# Editing a nanobody against ribosomal protein bS16

The target was small ribosomal subunit protein bS16, from candidate-phyla bacteria: MVRIRLQRIGRKNSPSYRIVVMPQQKKRDGKFLEKLGNYDPTRKVYSLDKERYDYWISTGAQPSERVEKLASGQAQGYTLQDNI

The starting binder was this nanobody: QVQLQESGGGLVQAGGSLRLSCAASEHLDDNYIMGWFRQAPGKEREFVAAISLSGGRTYYADSVKGRFTISRDNAKRTQYLQMSSLKPEDTAVYYCAAIRRGYSSGSGDYYQYWGQGTQVTVSS

Folding the sequences together gives this model.
């Protein structure tokens, strides 16, 4: 089983994240199977490849709570942008 | 609660075809994804195919692309898995499953509803 989660890529005072698909048995190398988008909580914007997200969901991948809220449009105050 | 019932499993020779059906106990709205999974003895359950009800978009595991087709009859609350060019390695218990998008809490399997399974055996 795989998960869809946020992977931090920003600096300590400027957090930025990738939205990634990761295997459930991933050791500690941090590698992901596929990048689905980006998430910027400071600017309250995100990008998401909805087609690939829906594919992984259809396979039974388990999204984190934040990712699911972003994908469903339930993250209040956040704007979908393709270029981030 | 949604209840799912599979049917159509059986014994078939390699190269043959079989159609599985999955009936839902109630109408499923466009926010649902319906899927098929399979589990062979000694193996983990694996994804086979899925259909999103909001537009009929279909998804397939690489191992079945070109051989299996998932479809839905909107009038009958039923989805189908048409299996063609069957191989002995397709032998498994096939499970129908469904999930309404937006309801995962991050605990357990994302698919919420499961059928009891139907056996498909492909002999050489």
């Amino acid at each position: 089983m795989v998960r869809i989660r946020l992977q931090r890529i920003g600096r300590k005072n400027s957090p930025s994240y990738r939205i990634v698909v990761m295997p459930q048995q991933k050791k500690r190398d941090g590698k992901f199977l596929e990048k689905l988008g980006n998430y910027d909580p400071t600017r309250k914007v995100y990008s998401l490849d909805k087609e690939r997200y829906d594919y992984w969901i259809s396979t039974g991948a388990q999204p984190s709570e934040r990712v699911e809220k972003l994908a469903s449009g339930q993250a209040q105050g956040y704007t979908l942008q393709d270029n981030i | 609660q949604v209840q799912l019932q599979e049917s159509g499993g059986g014994l078939v020779q390699a190269g043959g075809s079989l159609r599985l059906s999955c009936a839902a106990s109630e109408h499923l709205d466009d926010n649902y994804i319906m899927g098929w999974f399979r589990q062979a003895p000694g193996k983990e359950r694996e994804f086979v195919a899925a259909i999103s009800l909001s537009g009929g978009r279909t998804y397939y595991a690489d191992s079945v692309k070109g051989r299996f087709t998932i479809s839905r009859d909107n009038a009958k609350r039923t989805q189908y898995l048409q299996m063609s060019s069957l191989k002995p390695e397709d032998t498994a218990v096939y499970y129908c499953a469904a999930i309404r998008r937006g309801y995962s809490s991050g605990s357990g399997d994302y698919y919420q509803y499961w059928g009891q399974g139907t056996q498909v055996t492909v002999s050489s």

The site comprised helical stretches of the target and its loop from Gly60 to Pro63. Binder Ile33, Phe37, Phe47 and Ala50 gathered around target Ser58 and Thr59. In CDR2, the second antigen-binding loop, Arg57 paired with target Glu51 and Tyr59 lay against the same helix. In CDR3, Tyr110 and Tyr111 met the target's loop.

Residues are numbered sequentially along each chain, without an antibody numbering scheme, and all edits were made to the binder. Every structure and binding effect described here was computed, not measured.

## 1. Tyr103Gln and Ser104Arg

Both original CDR3 residues grazed target Glu68, and Ser104 also brushed target Gln62. The edited candidate was more likely to bind, by the model, and became the current lead.

Arg104 formed a salt bridge with target Glu68 and a hydrogen bond to the backbone of target Pro63, while Gln103 made no lasting contact. Binder Tyr110 gained a backbone hydrogen bond with target Gly60, and binder Gly108 lost one to target Gln62. The new charge pair probably helped, though neither edit was tested alone.

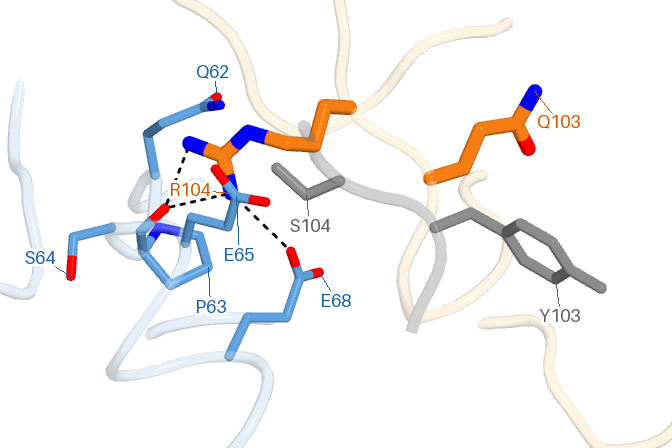
Ser104Arg and Tyr103Gln, with old side chains gray, new ones orange, and target residues including Gln62, Pro63 and Glu68 blue. These views use one predicted model apiece and draw its polar contacts as dashes; the discussion ignores those that don't recur across predictions.

## 2. Arg104Ser and Gly108Ser

Arg104 held target Pro63 and Glu68, whereas Gly108, also in CDR3, only skimmed target Met1 and Gln62. The pair was predicted to be very harmful. No reliable binding arrangement emerged, plausibly in part because serine cannot replace the salt bridge.

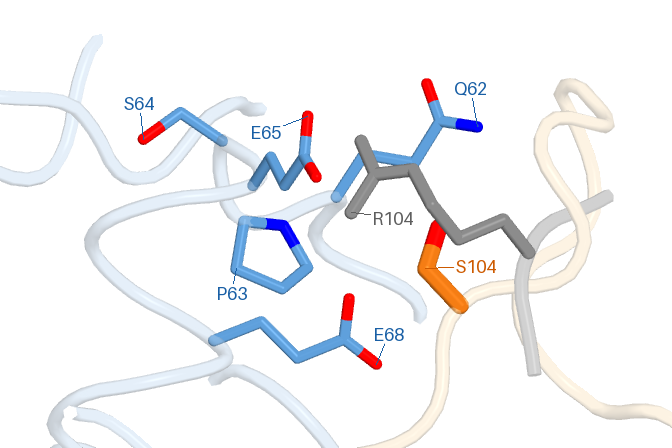
Arg104Ser beside target Pro63 and Glu68.

## 3. Arg104Gln and Tyr110Val

Like Arg104, Tyr110 bonded to target Glu68, and it also covered target Ile57, Gly60, Gln62 and Pro63. The model judged this candidate far less likely to bind and could not place it confidently. Losing the charge, the broad ring or both could explain that.

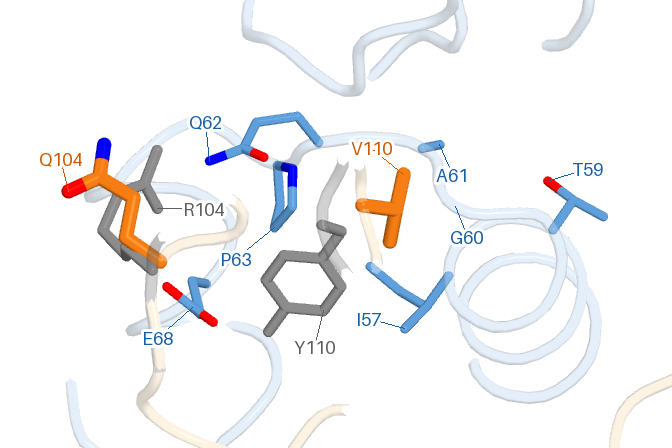
Tyr110Val and Arg104Gln overlaid on the lead's pose, near target Ile57, Pro63 and Glu68.

## 4. Gly102Asn and Tyr111His

In CDR3, the backbone of Gly102 hydrogen-bonded to target Glu68. Tyr111 rested against target Ser58 and Gly60, bonding to the serine's backbone. Predicted binding fell sharply. The complex became uncertain, perhaps because the shorter histidine could not reach that backbone.

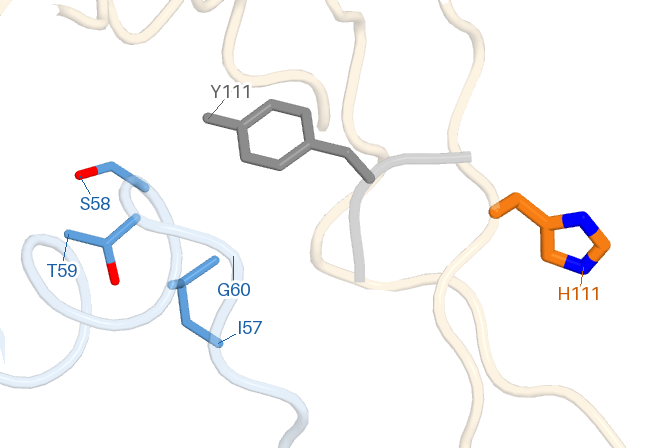
Tyr111His overlaid on the lead's pose, near target Ser58 and Gly60.

## 5. Tyr59Ser and Tyr110Leu

Tyr59 lay against target Asp54, Tyr55 and Ser58, while Tyr110 covered the target's loop. Replacing both was predicted to do great harm. No dependable pose remained, possibly because two separate patches lost their aromatic packing at once.

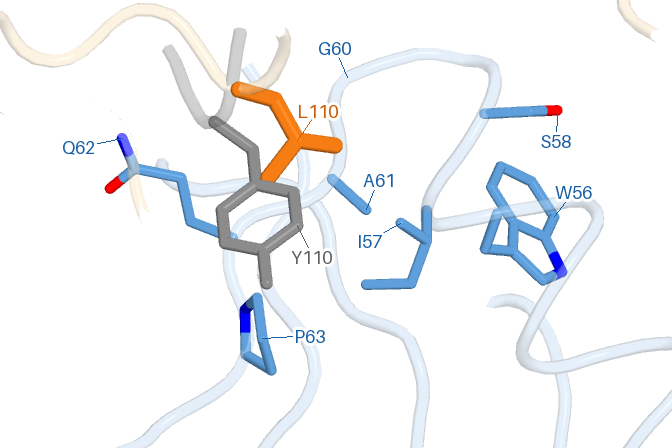
Tyr110Leu beside target Ile57, Gly60 and Pro63.

## 6. Arg104Tyr and Asp109Lys

Arg104 supplied the salt bridge to target Glu68, and Asp109 in CDR3 lightly touched target Met1, Gly60 and Gln62. By the model, this candidate was less likely to bind than the current lead.

Tyr104 leaned on target Pro63, and Lys109 merely grazed target Gln62. The salt bridge disappeared, as did the hydrogen bonds from binder Tyr110 to target Gly60 and Glu68. Ring packing apparently did not compensate for these polar contacts.

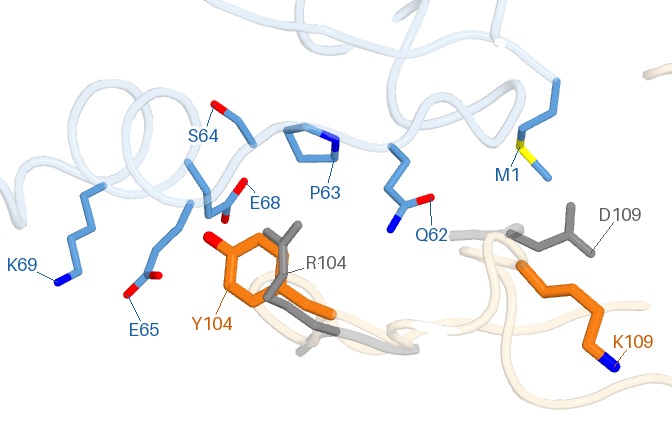
Arg104Tyr and Asp109Lys with target Met1, Gln62, Pro63 and Glu68.

## 7. Arg104Val and Tyr111Gly

Arg104 reached target Pro63 and Glu68, and Tyr111 sat against target Ser58 and Gly60. Binding became much less likely in the model, which found no trustworthy placement. Valine has no charge and glycine no side chain, so both attachments were probably lost.

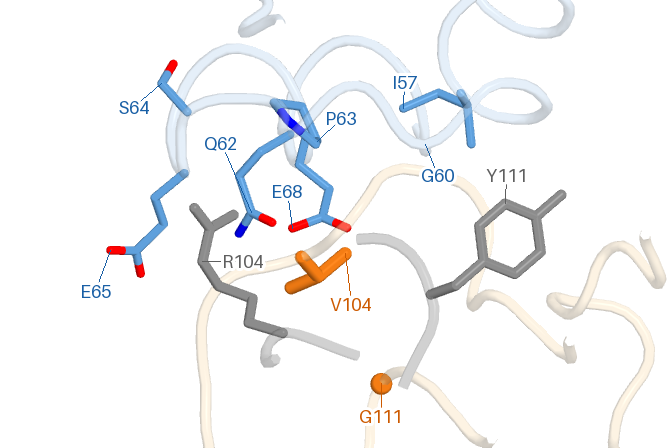
Arg104Val and Tyr111Gly overlaid on the lead's pose, near target Gly60, Pro63 and Glu68.

## 8. Arg57Thr and Tyr110Phe

Arg57 formed a salt bridge with target Glu51, and Tyr110 a hydrogen bond with target Glu68. These edits were predicted to be strongly harmful, leaving the pose unresolved. Phenylalanine keeps the ring but lacks the hydroxyl, so the links to both target glutamates may have broken.

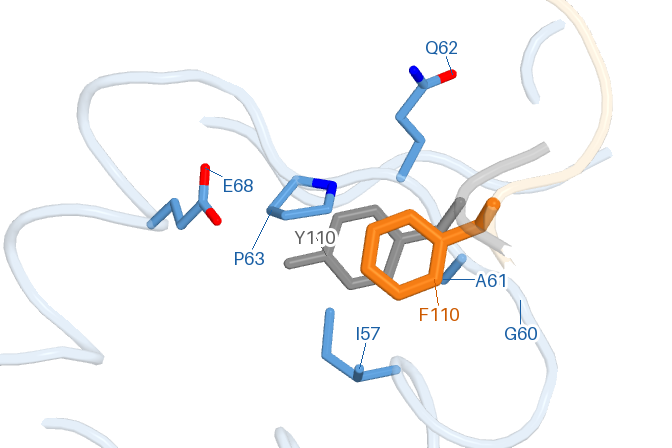
Tyr110Phe beside target Ile57, Pro63 and Glu68.

## 9. Arg104Tyr and Gly108Ser

Arg104 bonded to target Pro63 and Glu68, while Gly108 hardly met the target. The candidate was far less likely to bind, by the model, and had no convincing pose. Arg104Tyr had cost less in candidate 6, which suggests that its partner edit mattered, although the glycine's faint contacts do not explain how.

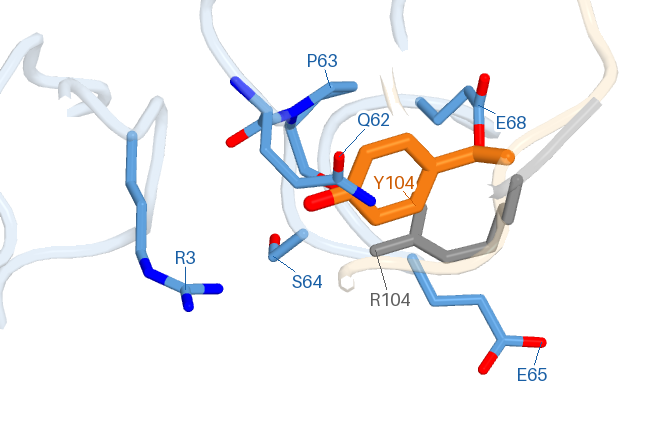
Arg104Tyr overlaid on the lead's pose, near target Arg3, Pro63 and Glu68.

## 10. Ser107Pro and Tyr111Thr

Ser107 in CDR3 had no stable target contact, whereas Tyr111 engaged target Ser58 and Gly60. The predicted harm was large, and the new contacts could not be assigned. Threonine probably lacked the tyrosine's reach, and proline may also have bent the loop.

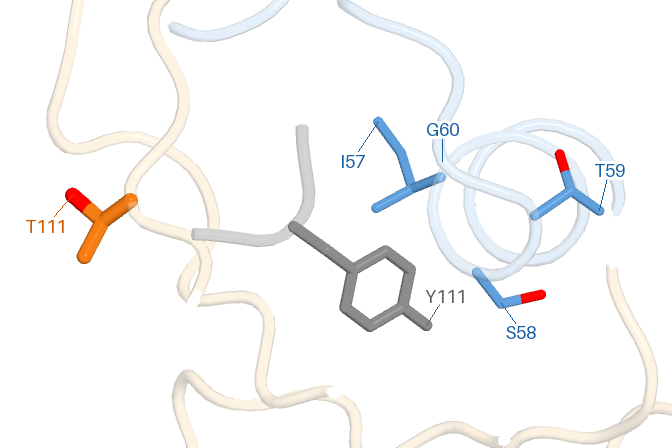
Tyr111Thr overlaid on the lead's pose, near target Ser58 and Gly60.

## 11. Arg104Leu and Tyr111Phe

Both old residues hydrogen-bonded to the target's backbone, at Pro63 and Ser58 respectively. The model rated binding much less likely and settled on no firm arrangement. The replacements keep bulk but lack polar groups, suggesting that hydrophobic contact alone was insufficient.

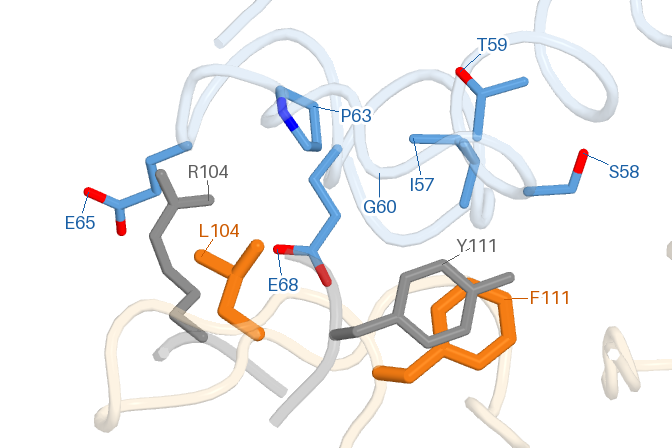
Tyr111Phe and Arg104Leu with target Ser58, Pro63 and Glu68.

## 12. Tyr110Met and Tyr111Phe

The adjacent tyrosines both touched target Gly60 and bonded to target Glu68 and Ser58, respectively. Changing them was predicted to be very harmful. The binder could not be positioned reliably, perhaps because both hydroxyls and one ring were gone.

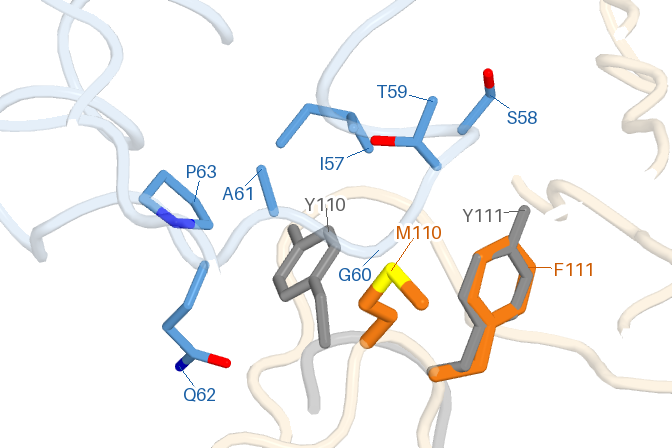
Tyr110Met and Tyr111Phe overlaid on the lead's pose, along target Ile57 to Pro63.

## 13. Arg104Tyr and Tyr111Ser

Arg104 paired with target Glu68, and Tyr111 bonded to target Ser58. This candidate fell far below the current lead in predicted binding, with no clear pose. Serine's hydroxyl sits on a much shorter side chain, which probably compounded the loss of charge.

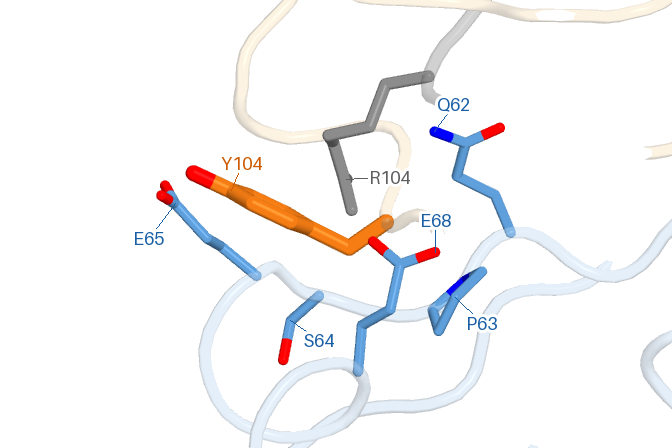
Arg104Tyr overlaid on the lead's pose, near target Gln62, Pro63 and Glu68.

## 14. Tyr59Trp and Gly102Ser

Tyr59 contacted target Asp54, Tyr55 and Ser58, and Gly102 bonded to target Glu68. By the model, the result was far less likely to bind. Its geometry was uncertain. Tryptophan may have fitted poorly against the helix, but its effect cannot be separated from the serine's.

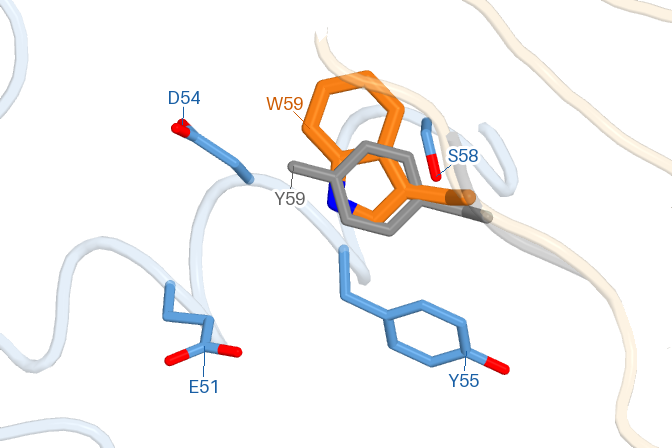
Tyr59Trp beside target Glu51, Asp54, Tyr55 and Ser58.

## 15. Gly102Ala and Tyr111Leu

Gly102 and Tyr111 made hydrogen bonds to target Glu68 and Ser58, respectively. The model predicted severe harm and offered no credible complex. Leucine's side chain cannot hydrogen-bond, a plausible cause, though alanine may have contributed.

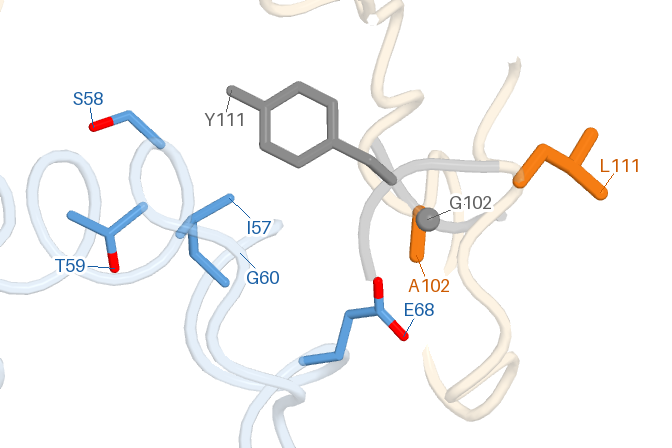
Tyr111Leu and Gly102Ala overlaid on the lead's pose, near target Ser58, Gly60 and Glu68.

## 16. Tyr59Asn and Tyr110His

Tyr59 covered target Asp54, Tyr55 and Ser58, while Tyr110 spanned the target's loop and reached target Glu68. The combination was predicted to be harmful.

Asn59 retained only target Tyr55. His110 kept the loop packing and the backbone bond to target Gly60, but not the bond to target Glu68. Histidine thus seemed a partial substitute for tyrosine, and thinner helix packing probably added to the cost.

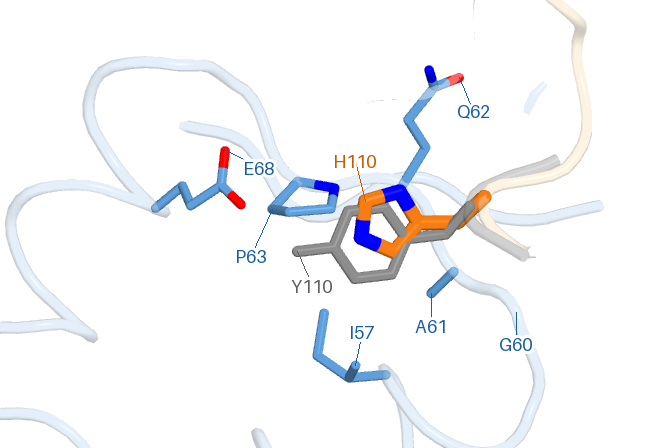
Tyr110His beside target Ile57, Gly60, Pro63 and Glu68.

## 17. Gly102Arg and Ser107Thr

Gly102 met target Glu68 through its backbone, and Ser107 had no persistent partner. This candidate was more likely to bind, by the model, and became the current lead.

The pose shifted. Arg102 lay against target Glu68 and took over the salt bridge, while binder Arg104 lost both its bonds and Thr107 remained free. Binder Phe37 gained packing with target Gly60, and binder Ile99 with target Ile57. However, binder Tyr59 left target Asp54, and binder Arg101 approached the like-charged target Lys50. The relocated bridge and added packing presumably outweighed these costs.

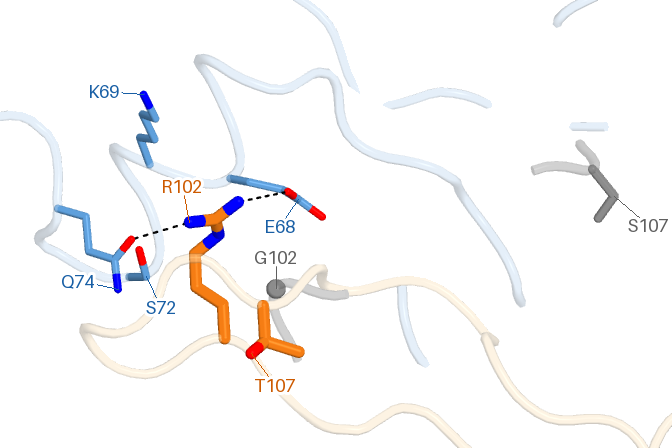
Gly102Arg and Ser107Thr with target Glu68, Lys69, Ser72 and Gln74.

## 18. Arg104Ser and Gly108Arg

Arg104 now had no regular target contact, and Gly108 only brushed target Glu68. The edits were predicted to be helpful, and both were kept.

Ser104 stayed unengaged and Arg108 scarcely reached target Glu68, but binder Thr107 now packed against target Ser72 and hydrogen-bonded to target Gln74. The benefit may have come indirectly, through a reshaped CDR3. Unlike in candidate 2, removing Arg104 sacrificed no salt bridge.

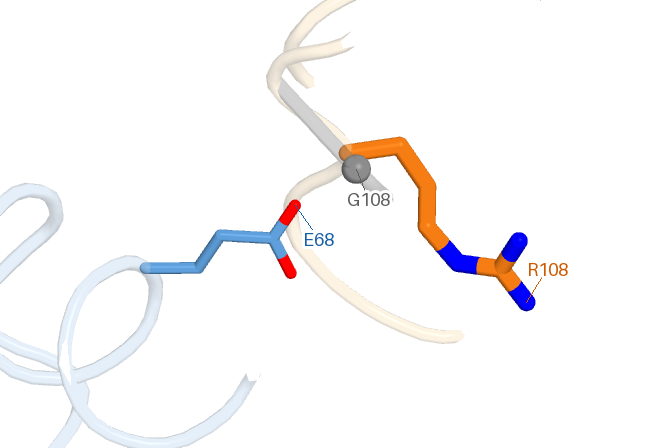
Gly108Arg beside target Glu68.

## The resulting design and the target's preferences

Candidate 18 was the best overall and, by the model, far more likely to bind than the start. It carried Gly102Arg, Tyr103Gln, Ser107Thr and Gly108Arg, with position 104 back at serine.

Its sequence was: QVQLQESGGGLVQAGGSLRLSCAASEHLDDNYIMGWFRQAPGKEREFVAAISLSGGRTYYADSVKGRFTISRDNAKRTQYLQMSSLKPEDTAVYYCAAIRRRQSSGTRDYYQYWGQGTQVTVSS

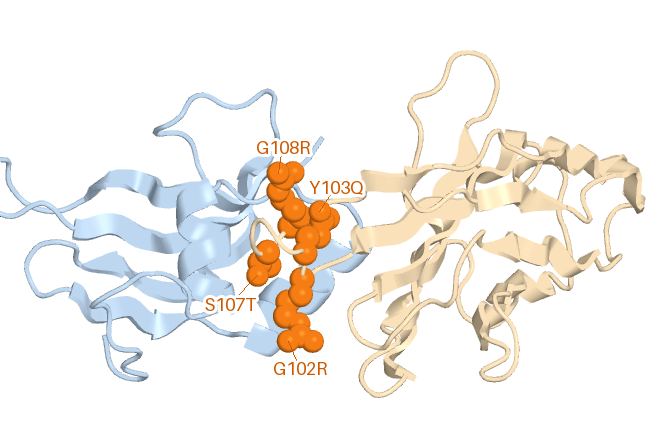
The final complex, with the target pale blue, the binder pale orange, and side chains that differ from the start as orange spheres.

In this confidently predicted interface, binder Arg101 formed a salt bridge with target Asp54. Binder Asp109 packed against target Tyr53, Ile57 and Pro63, and hydrogen-bonded to target Tyr53 and, through its backbone, target Glu68. Binder Arg102 and Tyr110 were no longer among the main contacts, so their earlier roles seem to have depended on the pose.

The predictions favor hydrophobic and aromatic cover over target Tyr55 and Ile57 to Gly60, supplied by binder Ile33, Phe37, Phe47, Ala50, Tyr59 and Ile99. They also favor a tyrosine at binder position 111 that reaches the backbone of target Ser58. Around that core, they favor arginines facing target Glu51 and Asp54, a positive or hydrogen-bonding partner for target Glu68, and small polar residues at binder positions 107 and 109.

They argue against removing an arginine while it holds a salt bridge, and against replacing binder Tyr59, Tyr110 or Tyr111. Every such candidate fared worse in the model, although each carried two edits, so the individual costs remain inferences.